# Fitting a minibinder to a snaclec, side chain by side chain

The surface covered by this binder had three main parts: a helix rich in charged side chains, neighbouring loops with exposed hydrophobic ones, and an extended stretch near the N-terminus. It belonged to snaclec bitiscetin subunit alpha-like isoform X2, from Diprioninae, and the sequence used may be one domain of that protein.

Target sequence: MYSPLAVLPLHLACQLIDADNFTATNVSLVLDRSLVPKVATELPDGYAVFPDIGVAYKVYKNKLLWDKAQKICIADGGYLAVLDSFRKVEVATGLKETSANPYVGFHRIFDSTEWTEMKTGLTAVAIPWRSDSPDSDATRKCVTLWADGSGLYATRCNEVHPFICEVPIFKE

Starting minibinder, 66 residues: MDEIKIDLSNKWIRSDDHVAVLFRAEHNGTLYHAMLELADDDPRGAFLYLTVDPETGEIVAAEVRR

Modelled complex:
């Protein structure tokens, strides 16, 4: 009788293969084609809606490691915010606490020469960097929005920061 | 069922009580972009094997091994 429905985020039970194999206890998956725009009334509490750019944002003030921040955004039906224009940087800066440097949805974990954006998992087309970022420090594999709103900053992924989640919505 | 083999080396960050692995794979026009958590395991030299339904693209099984 029940129809299994796609649930976001997708969780898979890890199959244990003994001998020389790893045990994975939690697998959280995001499939690009499963991220469908939402109507504003379907959003979790606290999302600010921007129909002109087709997104909703929520700023989380609690400070988390990057992967834990991303996990919360997945649970909201989105991803860490892909601030891929200075207009989006301006909007996000107006939502955050003045002194905060929140995590956003870019990384170069796969390859230090390629920035990936979290909406699609593809190479980022544009990253509105501060003029002094990214620098030569390849350990900075994650990205934050700098406090003064001047741009994005390459940041280490093992720091705790506030963060911004993005959920796609129908564009007006 | 189709099987996708994904190398987990150098695609990870250390979190507090686990390793977070991010991966990207394309199979039959479907892009798989995901994050998984390995409890206190070392992903270097490890592979993720995804079993997918080739008609729907749904992931029906996942396992990690060397």
């Amino acid at each position: 009788m029940y129809s299994p429905l796609a649930v976001l985020p997708l969780h898979l039970a890890c199959q244990l293969i003994d001998a020389d194999n790893f045990t994975a206890t939690n697998v959280s998956l995001v499939l690009d084609r499963s991220l469908v725009p939402k109507v504003a009334t379907e959003l979790p509490d606290g999302y600010a809606v921007f129909p002109d750019i087709g997104v909703a944002y929520k700023v989380y003030k609690n400070k988390l490691l990057w992967d834990k921040a991303q996990k919360i955004c997945i649970a909201d039906g989105g991803y860490l915010a892909v601030l891929d224009s200075f207009r989006k940087v301006e909007v996000a800066t107006g939502l955050k606490e003045t002194s905060a440097n929140p995590y956003v949805g870019f990384h170069r974990i796969f390859d230090s020469t390629e920035w990936t954006e979290m909406k699609t998992g593809l190479t980022a087309v544009a990253i509105p960097w501060r003029s002094d970022s990214p620098d030569s420090d390849a350990t900075r594999k994650c990205v934050t929005l700098w406090a003064d709103g001047s741009g994005l900053y390459a940041t280490r992924c093992n720091e705790v920061h506030p963060f911004i989640c993005e959920v796609p919505i129908f564009k007006e | 069922m189709d099987e996708i083999k994904i190398d987990l080396s150098n695609k990870w960050i250390r979190s507090d009580d686990h390793v977070a692995v991010l991966f990207r794979a394309e199979h039959n026009g479907t892009l798989y972009h995901a994050m998984l958590e390995l409890a206190d395991d070392d992903p270097r030299g490890a592979f993720l094997y995804l079993t997918v339904d080739p008609e729907t693209g749904e992931i029906v099984a996942a396992e990690v091994r060397r």

In each round, a script made replacements in the best binder so far, called the working design, and the variant was compared with it. All structures and outcomes here are computed predictions, untested by experiment.

## Round 1: Positions 13 and 24

This round evaluated I to V at position 13 and R to E at position 24. The binder was predicted to bind far more weakly than the working design. Binder I13 had rested on target I109 and C157, while R24 formed a salt bridge with target E114. The variant could not be placed reliably. Glutamate may have repelled E114, though the shorter valine could also have contributed.

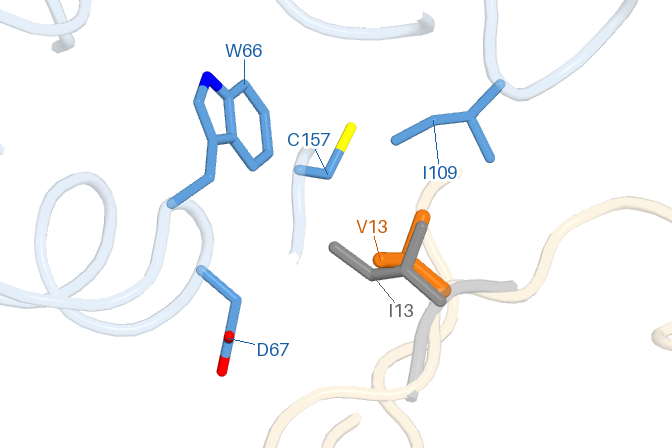
I to V at position 13, overlaid on the earlier pose near target I109 and C157, with the old side chain gray, the new one orange and target residues blue. Only one of the repeated predictions is pictured each time, with dashes for its possible hydrogen bonds; the text counts only contacts that most of the models share.

## Round 2: Positions 34 and 39

With A to G at position 34 and A to L at position 39, the binder was predicted to grip the target better. Binder G34 gave up alanine's contact with target L29, but L39 gained a backbone-to-backbone hydrogen bond with target N26. Binder H33 also traded packing against target M118 for a hydrogen bond to the T120 backbone. The new bonds may have outweighed the lost packing, and both replacements were kept.

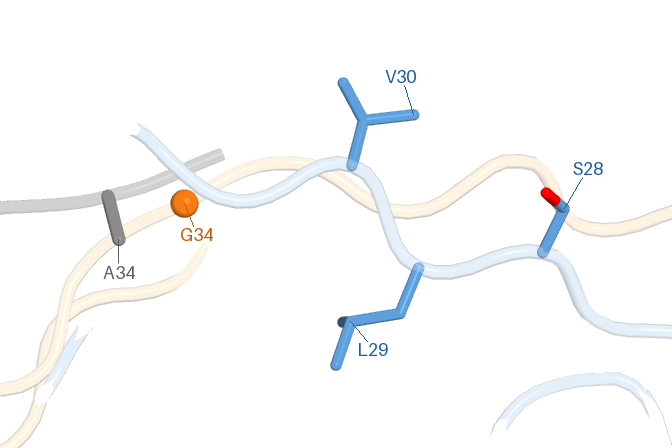
A to G at position 34, beside target S28, L29 and V30.

## Round 3: Positions 22 and 23

The sequence containing L to Q at position 22 and F to H at position 23 was predicted to bind far more loosely. Binder L22 had nestled among target W66, H107, I109 and F110, with F23 against target L29. No dependable pose emerged, plausibly because polar side chains suited these largely hydrophobic surfaces poorly.

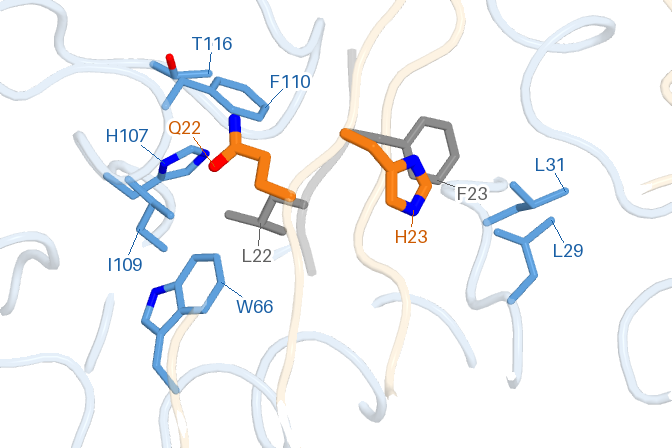
L to Q at position 22 and F to H at position 23, overlaid on the earlier pose near target L29, W66 and F110.

## Round 4: Positions 31 and 46

As for L to H at position 31 and A to V at position 46, the binder ended up with better predicted binding. Binder H31 retained leucine's contact with target L122, and V46 grazed target L16. The pose shifted, and binder H33 gained a hydrogen bond to the backbone of target K119. That adjustment may have helped, though neither replacement could be credited alone. Both joined the working design.

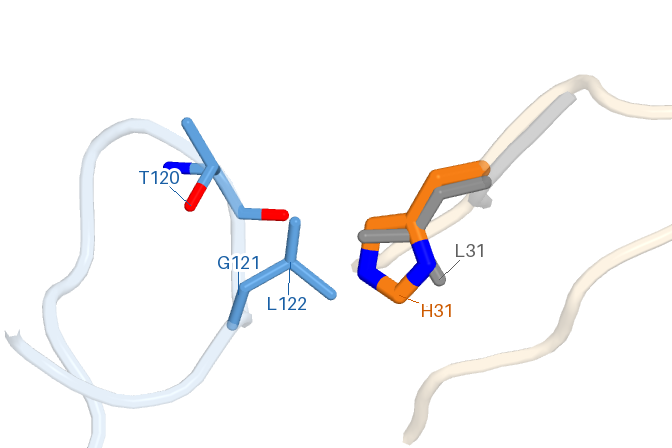
L to H at position 31 near target T120, G121 and L122, with the old binder overlaid on the new pose.

## Round 5: Positions 10 and 30

Where N to K at position 10 and T to V at position 30 were made, predicted affinity slipped. Binder position 10 had no steady contact before or after, while V30 gained one with target L35. The contacts did not explain the decline.

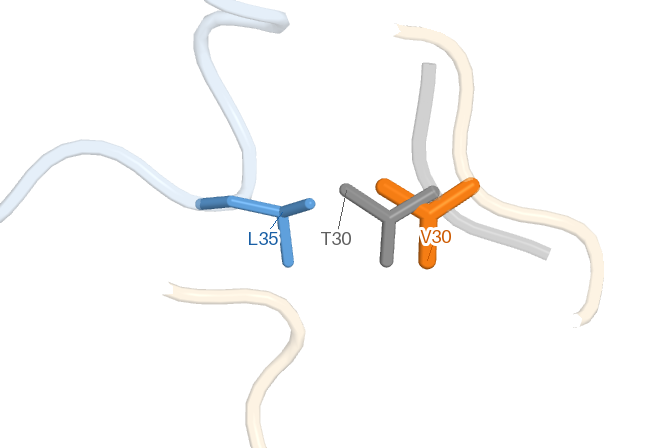
T to V at position 30, beside target L35.

## Round 6: Positions 22 and 35

This round evaluated L to F at position 22 and M to F at position 35. Predicted binding was far weaker. Binder position 22 lost target H107, and position 35 lost D67 and K71 on the target helix. Binder R24 and H33 also lost hydrogen bonds to the target backbone. The rigid rings probably fitted poorly where smaller, more flexible side chains had sat.

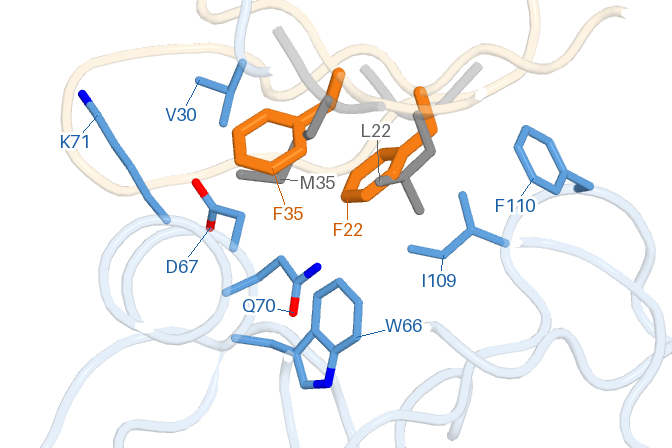
L to F at position 22 and M to F at position 35, near target W66, Q70, K71 and F110.

## Round 7: Positions 31 and 39

With H to L at position 31 and L to D at position 39, the modelled grip worsened. Binder position 31 still touched target L122, and D39 settled against target N26, but binder L36 lost target V27. That loss, the added charge or the removal of histidine's polar ring could have been responsible.

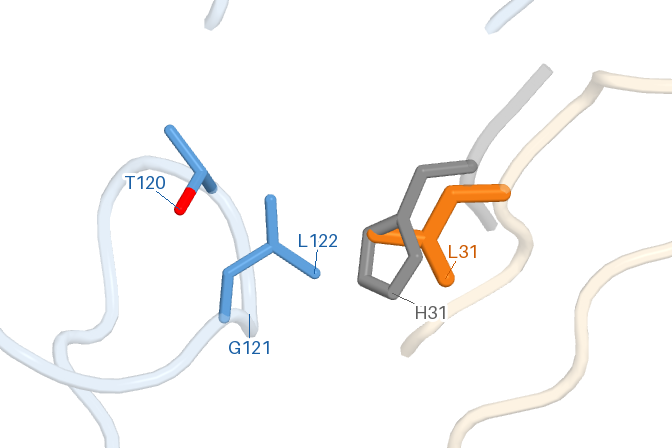
H to L at position 31, beside target T120, G121 and L122.

## Round 8: Positions 22 and 59

The sequence containing L to Q at position 22 and I to H at position 59 was expected to bind far more loosely. Binder L22 had occupied the patch around target W66 and F110, and I59 had leaned on target L31. As in round 3, no trustworthy pose was found, which cast suspicion on the shared glutamine without isolating it.

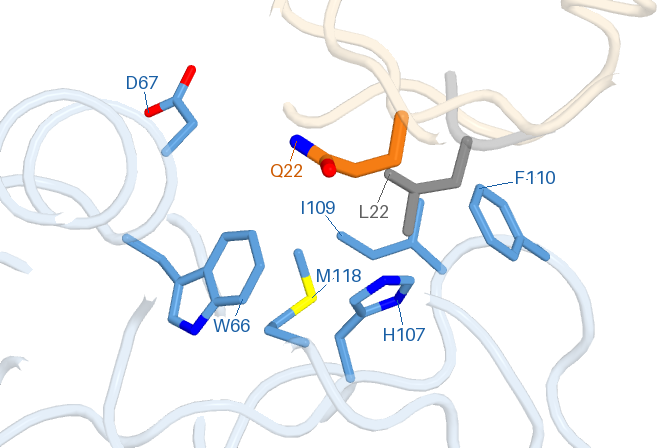
L to Q at position 22, among target W66, H107, I109 and F110.

## Round 9: Positions 61 and 62

As for A to S at position 61 and A to N at position 62, predicted binding ended up far worse. Binder position 61 made no steady contact either way. Binder A62 had brushed target L12, C14 and L29, whereas N62 brushed target K119 and T120 in a different pose. Small nonpolar residues on this strand may have supported the earlier arrangement.

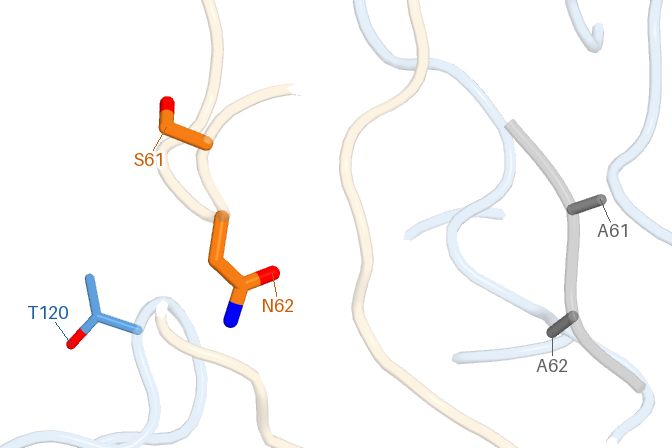
A to S at position 61 and A to N at position 62 near target T120, with the old binder overlaid on the new pose.

## Round 10: Positions 22 and 56

Where L to H at position 22 and T to I at position 56 were made, computed affinity fell sharply. Binder H22 hydrogen-bonded to target D67 but lost H107, while I56 only skimmed target L35 and V36. Target K68 switched its salt bridge from binder D16 to E37. The new polar contacts apparently could not make up for leucine's fit.

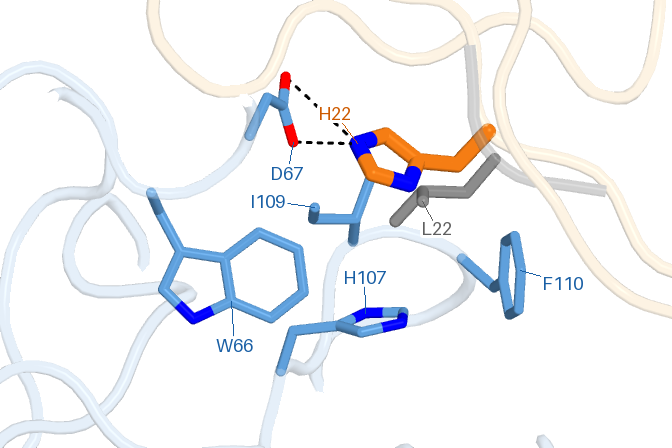
L to H at position 22, near target W66, D67 and H107.

## Round 11: Positions 22 and 66

This round evaluated L to W at position 22 and R to I at position 66. The binder was predicted to bind far more weakly, and its placement was uncertain. Tryptophan may have been too bulky for leucine's site beside target W66 and F110. Replacing binder R66 also removed the charge that had paired with target D18.

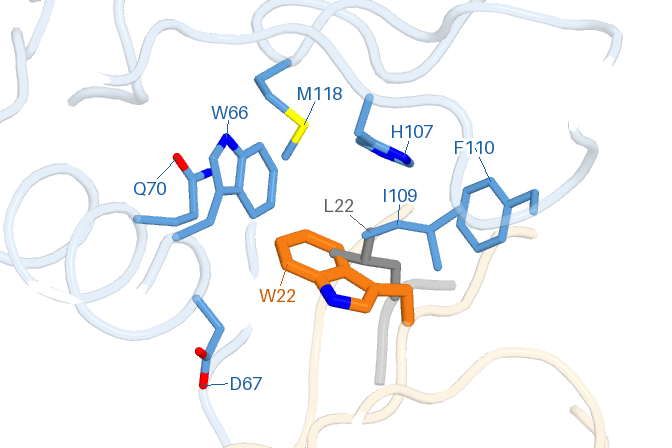
L to W at position 22, among target W66, H107, I109 and F110.

## Round 12: Positions 23 and 58

With F to E at position 23 and E to D at position 58, the predicted grip was far worse. Binder F23 had lain against target L29 and L31, whereas E58 scarcely reached target R33. The variant had no reliable pose, and putting a charge against those leucines seemed the likelier cause.

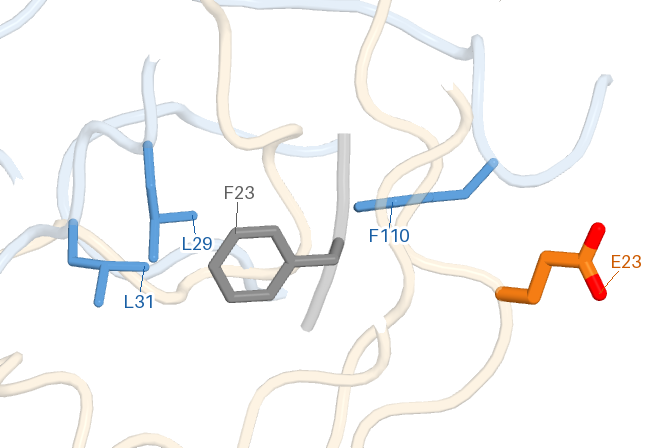
F to E at position 23, overlaid on the earlier pose near target L29, L31 and F110.

## Round 13: Positions 36 and 64

The sequence containing L to A at position 36 and V to I at position 64 bound with about the same predicted tightness. Binder A36 lost most of leucine's contact with target V27 and L29, but binder I64, F23 and L48 all gained contact with V27. These changes may have offset each other, and the working design stayed as it was.

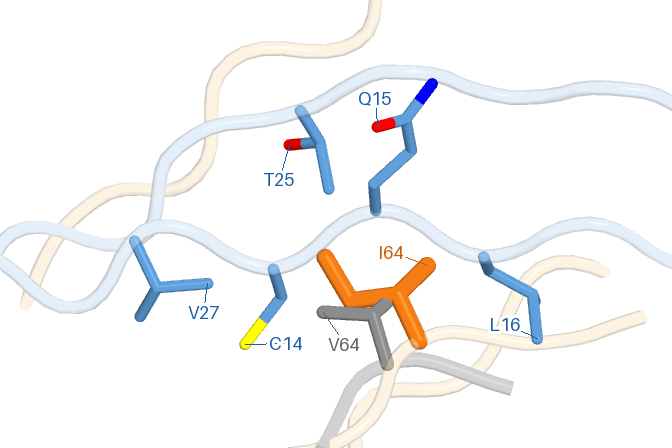
V to I at position 64, near target L16, T25 and V27.

## Round 14: Positions 24 and 62

As for R to N at position 24 and A to M at position 62, the binder ended up binding worse in the prediction. Binder N24 kept contact with target F110 and the G121 backbone but lost the salt bridge to E114. The pose shifted, and binder M62 met target V27. Together with round 1, this suggested that arginine's positive charge mattered.

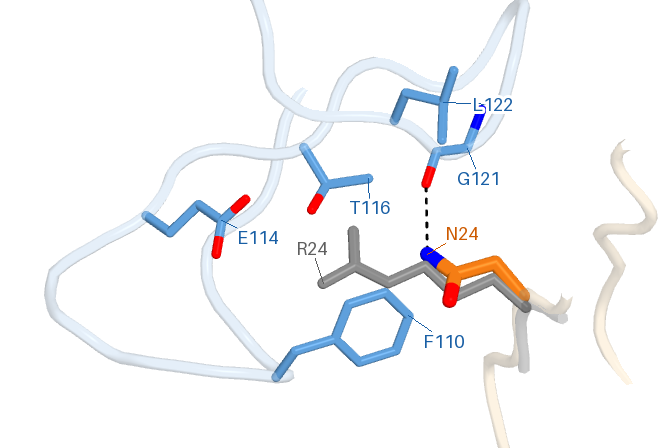
R to N at position 24, near target F110, E114 and G121.

## Round 15: Positions 10 and 11

Where N to K at position 10 and K to G at position 11 were made, predicted affinity climbed. Binder K11 had pressed against target F110 and hydrogen-bonded to its backbone. In the shifted pose, binder K10 and G11 only lightly touched target I109 and F110, so contacts did not explain the gain. Glycine may have relaxed the loop, alone or together with the lysine also tried in round 5. Both replacements were kept.

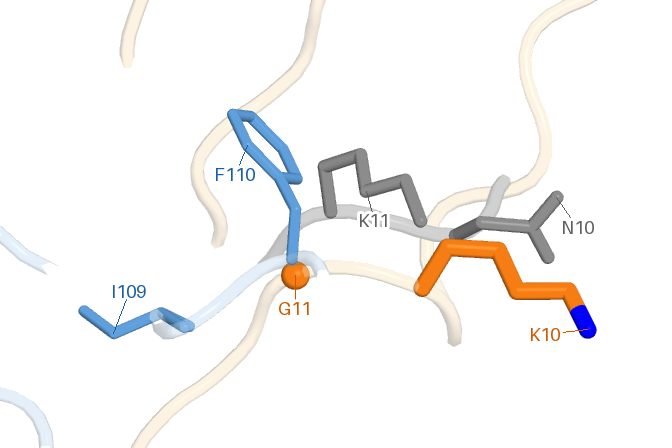
N to K at position 10 and K to G at position 11, beside target I109 and F110.

## Round 16: Positions 23 and 39

This round evaluated F to Q at position 23 and L to K at position 39. Predicted binding was far weaker, with no convincing pose. Binder F23 had by now only grazed target F110, and L39 target N26, so those contacts explained little. Phenylalanine may instead have supported the binder's own fold.

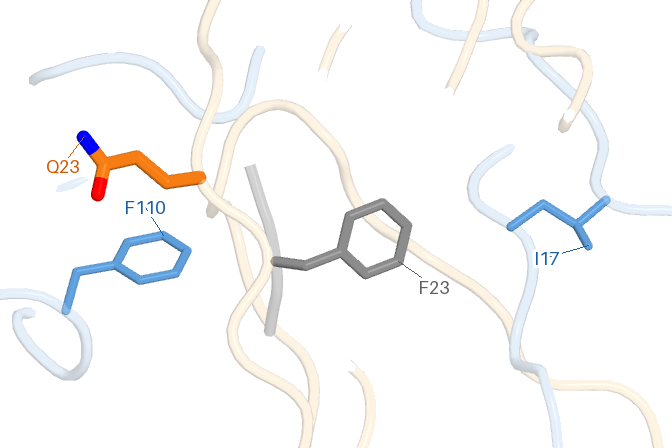
F to Q at position 23, overlaid on the earlier pose near target I17 and F110.

## What this target wanted

The best design came from round 15 and carried K10, G11, H31, G34, L39 and V46. Its predicted binding was far better than the starting binder's, and its interface was modelled with confidence.

Final sequence: MDEIKIDLSKGWIRSDDHVAVLFRAEHNGTHYHGMLELLDDDPRGVFLYLTVDPETGEIVAAEVRR

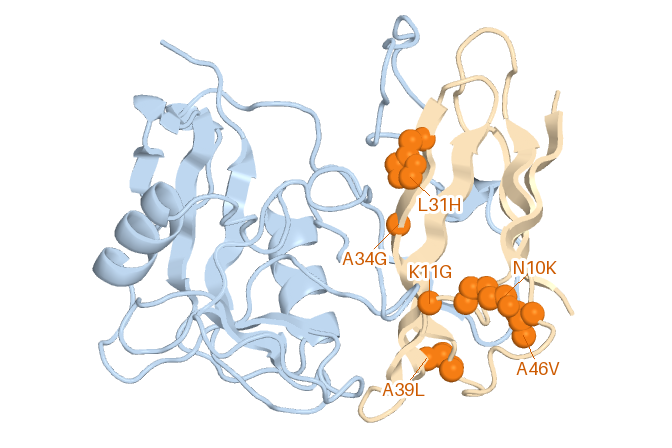
The final complex, with the target pale blue, the binder pale orange and side chains that differ from the start as orange spheres.

Replacements always came in pairs, so lessons about single positions remain inferences. The predictions favored leucine at binder position 22, against target W66, H107, I109 and F110, and phenylalanine at 23. They also favored arginine at 24, opposite target E114, and histidine at 31, which ultimately hydrogen-bonded to the backbone of target T120 and G121.

Hydrophobic binder I13 covered target I109 and C157, and flexible M35 lay along the helix. Among positions never varied, binder S15 and H18 hydrogen-bonded to target D67, and H33 to the target T120 backbone, while binder D16 and E37 formed salt bridges with target K68 and K71, respectively.

Above all, the predictions favored keeping the hydrophobic centre intact. That meant avoiding polar or aromatic side chains at binder position 22 and polar or charged ones at 23, as well as preserving the positive charge at 24.